# Substitutions in a nanobody against a bacterial putative endonuclease

Target, a bacterial putative endonuclease or one domain of it: MNATFYILYSNDADKYYIGHTTEPIKERLRKHLSNHDGFTAKYKDWTIIYTEEYATKELAYQRERQVKAWKSRKKIARFFFYF

Starting nanobody (VHH): QVQLVESGGGLVQAGGSLRLSCAASGIIFSSLFLAWYRQDPGKQRALVARILINGSTRYDDSVKGRFTISRDNAKNTVHLQMNSLKPEDTAVYYCNAIDLKHLAEYWGQGTQVTVSS

Backbone model:
């Protein structure tokens, strides 16, 4: 089963969410928009802005960790999350 | 080899307009996060505007309603339309691209914008 690395963006929050899933991405988005206690539950305008497809869950998770580490290293350089 | 080349800067009177352009070679803009930054003498570069892959835009408060960022994926360019220019808009403007697939950041050489009162 293929896996997807993805990024969501909320204009209302001006925030990004980075994750991976083995589910169809539209179903995963529906779960993010449902009223759960997760990071994304407060805002309802999350949209998919970026995806990468991988052969396995492990590869997609590795990609998620890689991107999160890179983003953390770039926080002083004003990455696309900050003004 | 990736290159970003800005153009469209120059000297303009207050109230005037300029259109900055950034053309890319060696990379395709359609999958990139794109932005314009400015740099004042003695300061760090500051984000002016950015545009996401899905077309979503954000602007620094000082330029909202006056500047518009846009991308033309067919021409592999990003633009900054600068209207109602003020002397405080005087700076060097830089094109910026984030290639998330390859974990890379690219900058152009910068273009001077000078707004006379």
């Amino acid at each position: 089963m293929n896996a997807t690395f993805y990024i969501l963006y909320s204009n209302d929050a001006d925030k990004y969410y980075i994750g991976h899933t083995t589910e169809p991405i539209k179903e995963r988005l529906r779960k993010h928009l449902s009223n759960h206690d997760g990071f994304t539950a407060k805002y309802k305008d999350w949209t998919i802005i970026y995806t990468e497809e991988y052969a396995t869950k492990e590869l997609a998770y590795q990609r998620e960790r890689q991107v999160k580490a890179w983003k953390s290293r770039k926080k002083i350089a004003r990455f696309f999350f900050y003004f | 080899q990736v290159q970003l080349v800005e153009s469209g800067g120059g000297l303009v009177q207050a109230g005037g307009s300029l259109r900055l352009s950034c053309a890319a070679s060696g990379i395709i803009f359609s999958s990139l996060f794109l932005a314009w930054y400015r740099q004042d003498p003695g300061k760090q570069r500051a984000l002016v505007a950015r545009i996401l892959i899905n077309g979503s835009t954000r602007y620094d408060d000082s330029v909202k309603g006056r500047f518009t960022i846009s991308r033309d994926n067919a021409k592999n360019t990003v633009h900054l339309q600068m209207n109602s220019l003020k002397p405080e808009d005087t700076a060097v403007y830089y094109c910026n691209a984030i290639d998330l697939k390859h974990l890379a950041e690219y900058w152009g050489q910068g273009t001077q914008v000078t707004v006379s009162s």

The site spans strands and helices of the target. Initially, the binder's CDR2 loop lies against target strand residues Y9, D14, I49 and Y50, while CDR3 reaches helical residues including R63, W70 and K74. Numbering is sequential along each chain and follows no antibody scheme. All structures and outcomes here are computed, and none is measured.

Substitutions are always in the binder. Each mutant is made from and compared with the current lead, at first the starting design.

## N54W and I98M

Together, N54W and I98M cause a large predicted loss. Binder N54 originally rests against target I49, and binder I98 against target W70 and F79, but the mutant cannot be placed reliably. The bulky tryptophan may not fit, although either substitution could be responsible.

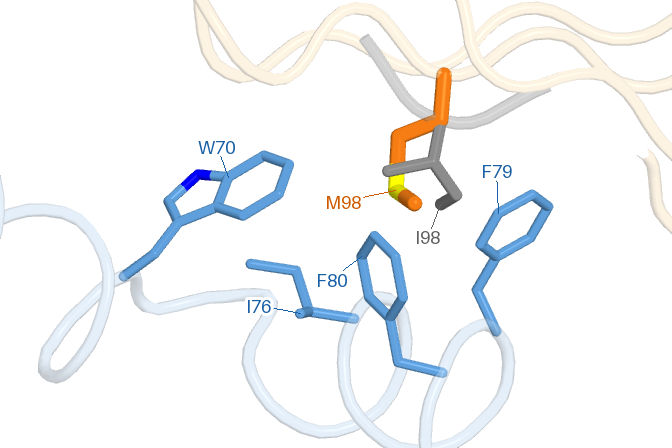
I98M near target W70, I76, F79 and F80, with the old side chain gray, the new one orange and target residues blue. Only one of the repeated predictions is pictured each time, with dashes for its possible hydrogen bonds; some don't hold up in repeat predictions, and the text doesn't count them.

## I53T and R58K

Computed binding goes up with I53T and R58K, and this mutant becomes the current lead. Threonine trades packing against target Y50 for a hydrogen bond to the target I49 backbone. Lysine keeps arginine's salt bridge to target D14 and contact with F83, but not its hydrogen bond to the N11 backbone. Binder N54 and S56 gain hydrogen bonds to target T47 and N11, respectively. Better polar pairing along the strands may explain the gain, though neither substitution is tested alone.

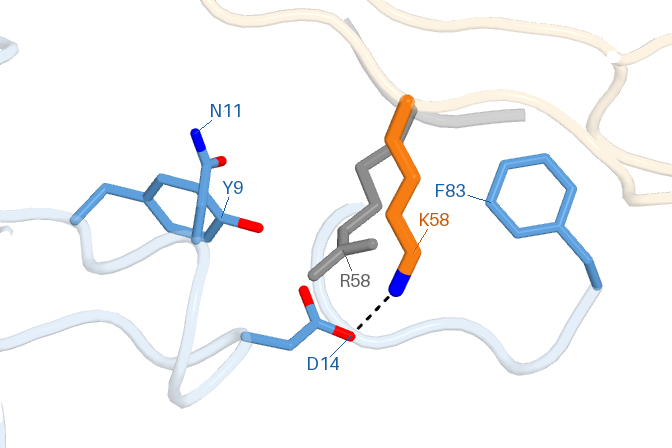
R58K beside target Y9, N11, D14 and F83.

## K58L

K58L is computed to be unfavorable. Leucine touches target D14 but cannot pair with its charge, and the contact with target F83 disappears. Binder R50 forms a salt bridge to that aspartate instead, apparently without making up the difference.

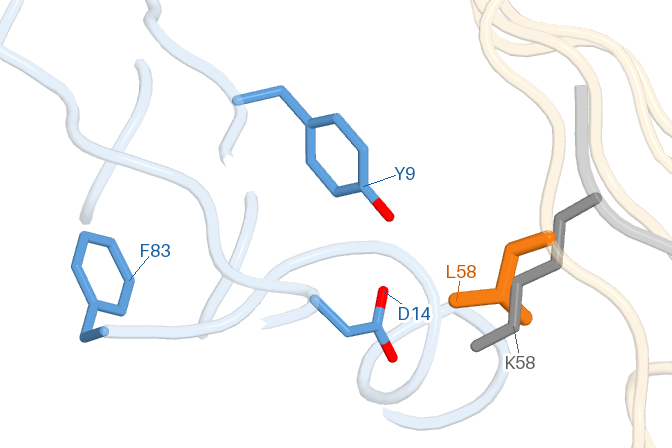
K58L with target Y9, D14 and F83.

## Y59F and L103V

The mutant carrying Y59F and L103V is expected to be a weaker binder. Either ring at position 59 only grazes target F83. The shorter valine still meets target W70 but no longer reaches Q66. Binder I98 also loses target W70, and binder K101 its hydrogen bond to target R63, suggesting a loosened CDR3.

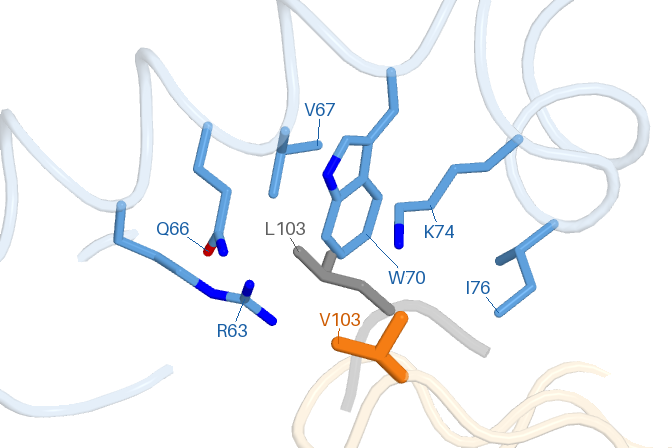
L103V among target R63, Q66, V67 and W70.

## N54I

N54I gives a predicted loss. Isoleucine preserves packing against target I49 but lacks the amide that hydrogen-bonds to T47, and the bond from binder S56 to target N11 also goes. A polar side chain seems better suited here.

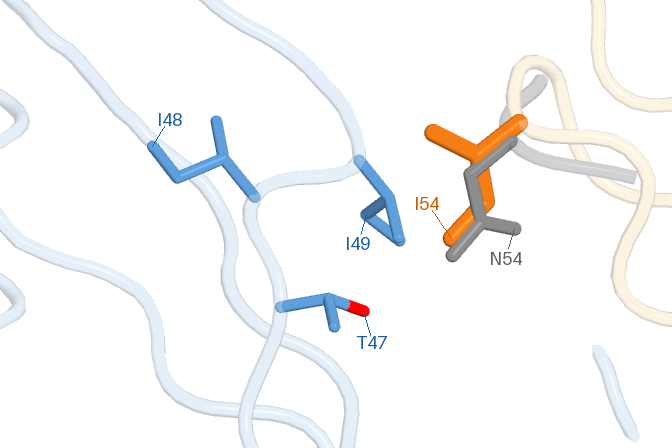
N54I alongside target T47, I48 and I49.

## K101P and L103G

With K101P and L103G, computed binding goes down sharply. Proline keeps the backbone hydrogen bond to target R63 but, having no amide hydrogen, only packs against target Y50, where lysine's backbone made another. Glycine removes the side chain that covered target Q66 and W70, and binder L100 loses its hold on target Y50 and R63. Both substitutions plausibly contribute.

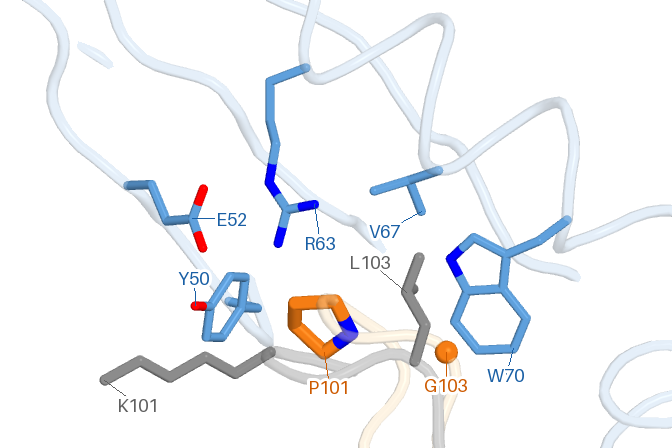
K101P and L103G near target Y50, R63 and W70, with the old binder laid onto the new pose.

## L100E

L100E is strongly disfavored by the calculation. The leucine sits against target Y50 and W70, whereas the glutamate mutant has no dependable binding mode. Burying a charge between these aromatic rings is probably too costly.

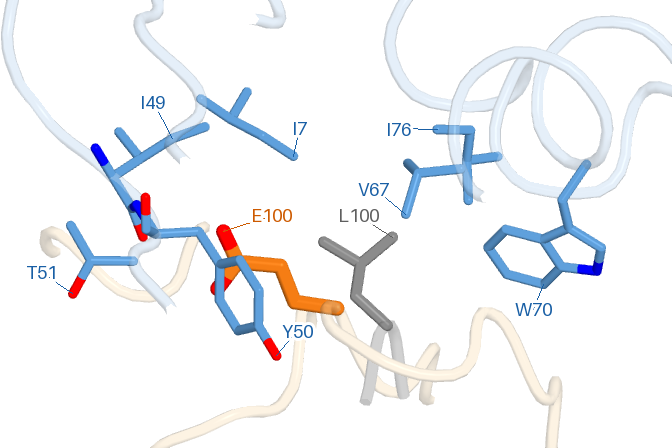
L100E laid onto the earlier design's pose, near target I7, Y50, V67 and W70.

## K58L and E105L

A large predicted loss follows K58L and E105L. In the current lead, these positions form salt bridges to target D14 and R78, respectively, and the mutant yields no convincing complex. Since K58L alone costs less, the glutamate probably matters too.

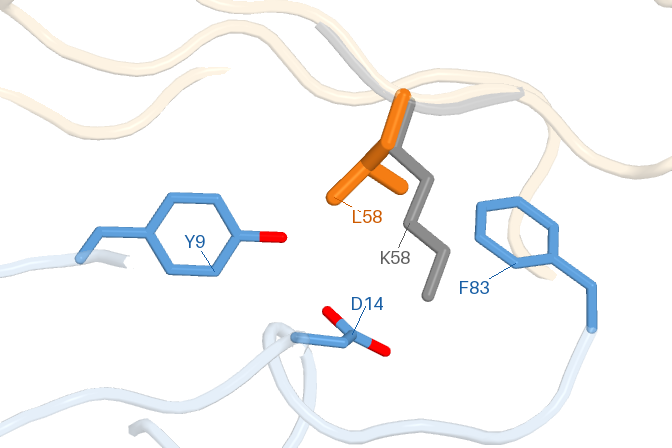
K58L laid onto the earlier design's pose, beside target Y9, D14 and F83.

## S56D

Computed binding goes down with S56D. Serine hydrogen-bonds to target N11, while aspartate merely brushes target T47. The mutant appears to exchange a useful bond for a charge without a partner.

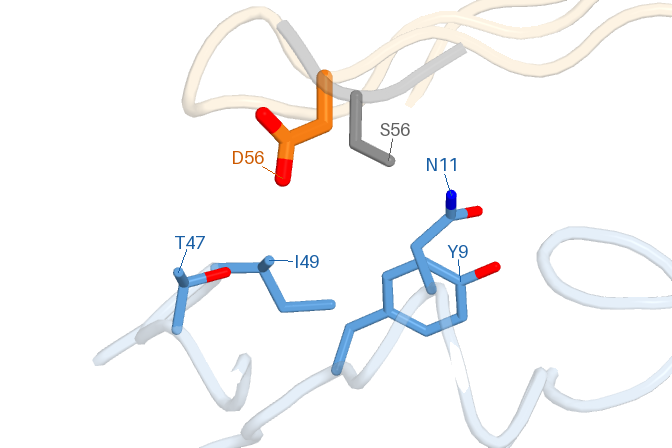
S56D near target Y9, N11, T47 and I49.

## Y59R

Y59R leaves predicted binding about the same and is not kept. Both side chains make only glancing contact with target F83, which may explain why such different chemistry is tolerated.

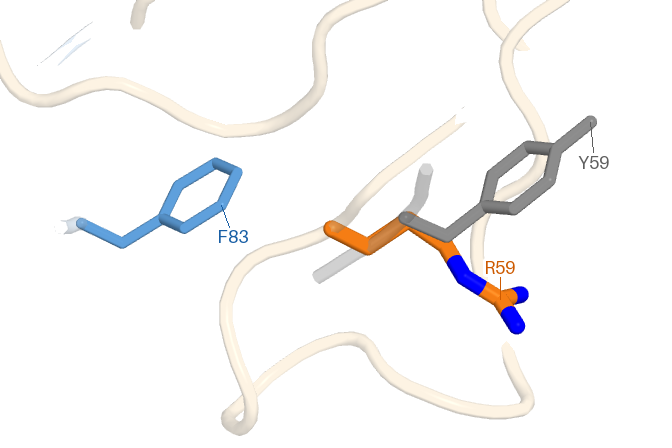
Y59R beside target F83.

## L100I

L100I brings a predicted gain and joins I53T and R58K in the current lead. Leucine contacts target Y50 and W70. Isoleucine gives up W70, keeps Y50 and adds target F5, I7 and V67, with the backbone hydrogen bond to target R63 intact. The two side chains are equal in size, so branching nearer the backbone seems to fit this hydrophobic pocket better.

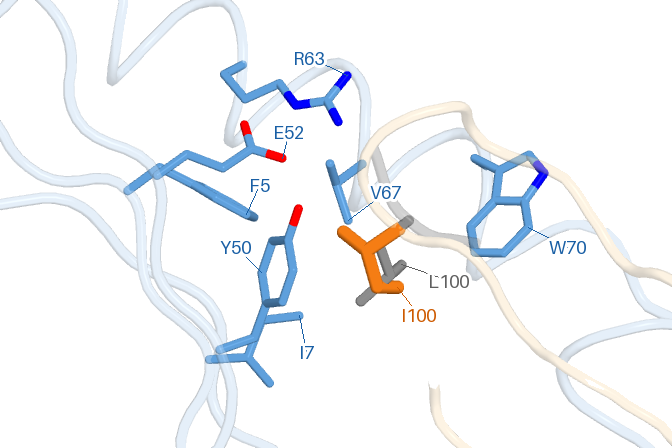
L100I among target F5, I7, Y50, R63, V67 and W70.

## L52F and S56T

The pair L52F and S56T is computed to be favorable, and both are carried forward. Phenylalanine meets the same target residues as leucine, Y9, Y16 and I49, perhaps covering them more fully with its ring. Threonine lies against target Y9 in place of serine's hydrogen bond to N11, which now bonds to the backbone of binder T57. Binder N54 gains a hydrogen bond to the target I48 backbone, while binder R50 loses one to target Y9. The two contributions cannot be separated.

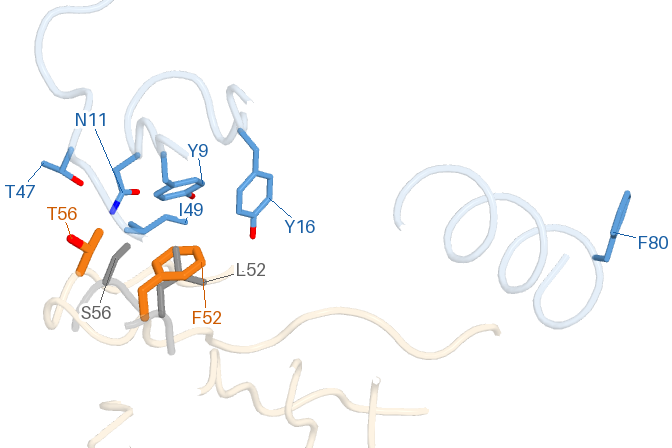
L52F and S56T with target Y9, N11, Y16 and I49.

## A104V

A104V is computed to be neutral, so the current lead stands. Valine, like alanine, only skims target W70. Binder K58 stops packing against target D14, at no evident cost.

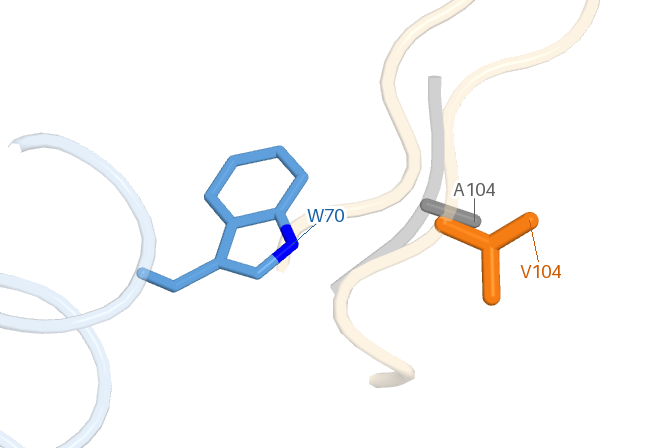
A104V beside target W70.

## I28T and A104V

Combining I28T with A104V makes little difference to predicted binding, and neither is retained. Position 28, in CDR1, has no persistent target contact with either side chain, and position 104 stays at the margin of target W70.

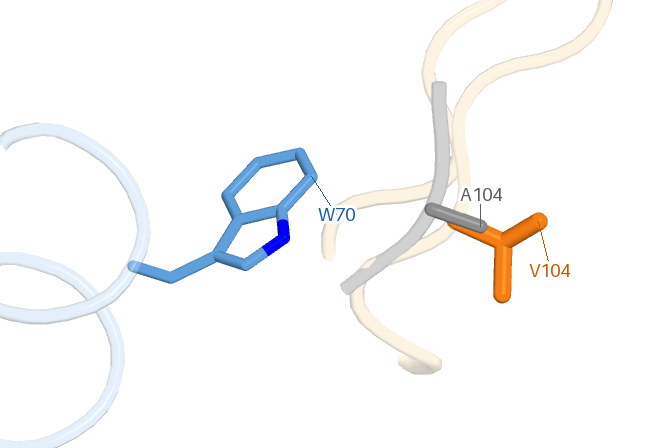
A104V in the double mutant, with target W70.

## I28T

On its own, I28T is expected to bind much like the current lead, which is kept. Neither isoleucine nor threonine engages the target steadily. New contacts elsewhere, with target F80 and F83, bring no net benefit.

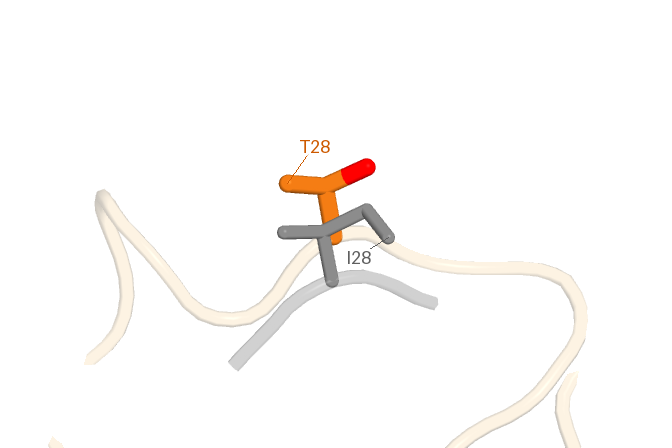
I28T, with no target residue close enough to be drawn.

## I98V and I100L

I98V with I100L is disfavored by the calculation. Valine maintains the contact with target W70. The restored leucine loses target I7 and V67 and touches W70 and F83 instead. This agrees with the earlier preference for isoleucine at position 100, although I98V may share the cost.

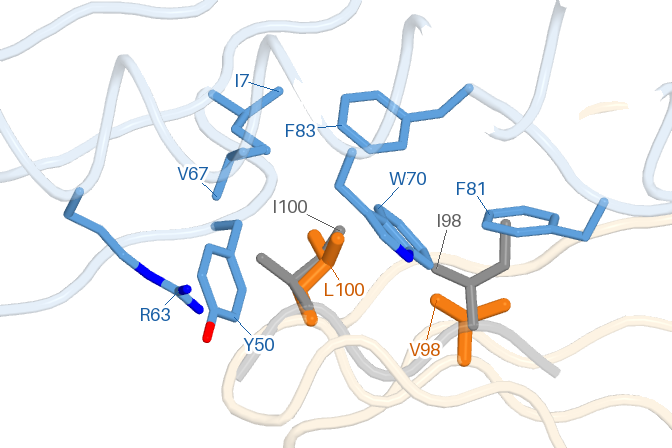
I100L and I98V near target I7, Y50, V67, W70 and F83.

## The resulting design

The best design carries L52F, I53T, S56T, R58K and L100I. It is expected to be a far stronger binder than the starting nanobody, and its interface is modelled with confidence.

Final sequence: QVQLVESGGGLVQAGGSLRLSCAASGIIFSSLFLAWYRQDPGKQRALVARIFTNGTTKYDDSVKGRFTISRDNAKNTVHLQMNSLKPEDTAVYYCNAIDIKHLAEYWGQGTQVTVSS

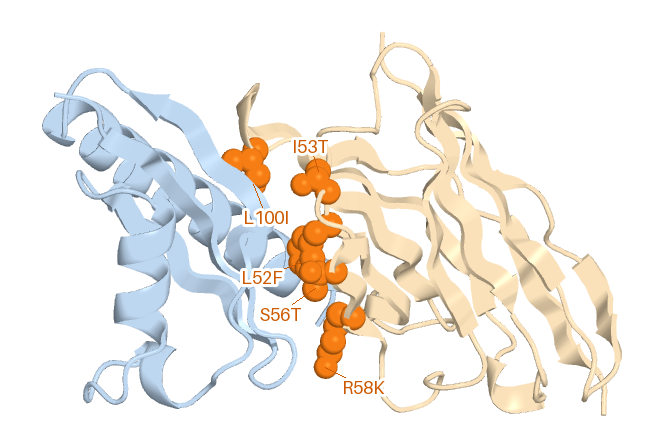
The whole final complex, with the target pale blue, the binder pale orange and side chains that differ from the start as orange spheres.

## What the predictions favor

In CDR3, the predictions favor hydrophobic side chains supported by backbone hydrogen bonds. Binder I100 fits against target I7, Y50 and V67, while binder I98 and L103 cover target W70. The backbones of binder I100 and K101 both bond to target R63.

In CDR2, they favor an aromatic residue accompanied by small, neutral polar ones. Binder F52 and T56 meet target Y9, and binder T53 and N54 hydrogen-bond to the target backbone at I49 and I48. The evidence for binder F52, T53 and T56 comes from paired substitutions. Complementary charges are also preferred, with binder K58 near target D14 and binder E105 pairing with target K74 and R78.

The calculations argue against negative charge at binder position 56 or 100, hydrophobic replacements at 54, 58 and probably 105, and, less certainly, a shorter side chain at 103 or proline at 101. The changes tried at peripheral positions 28, 59 and 104 offer no predicted gain.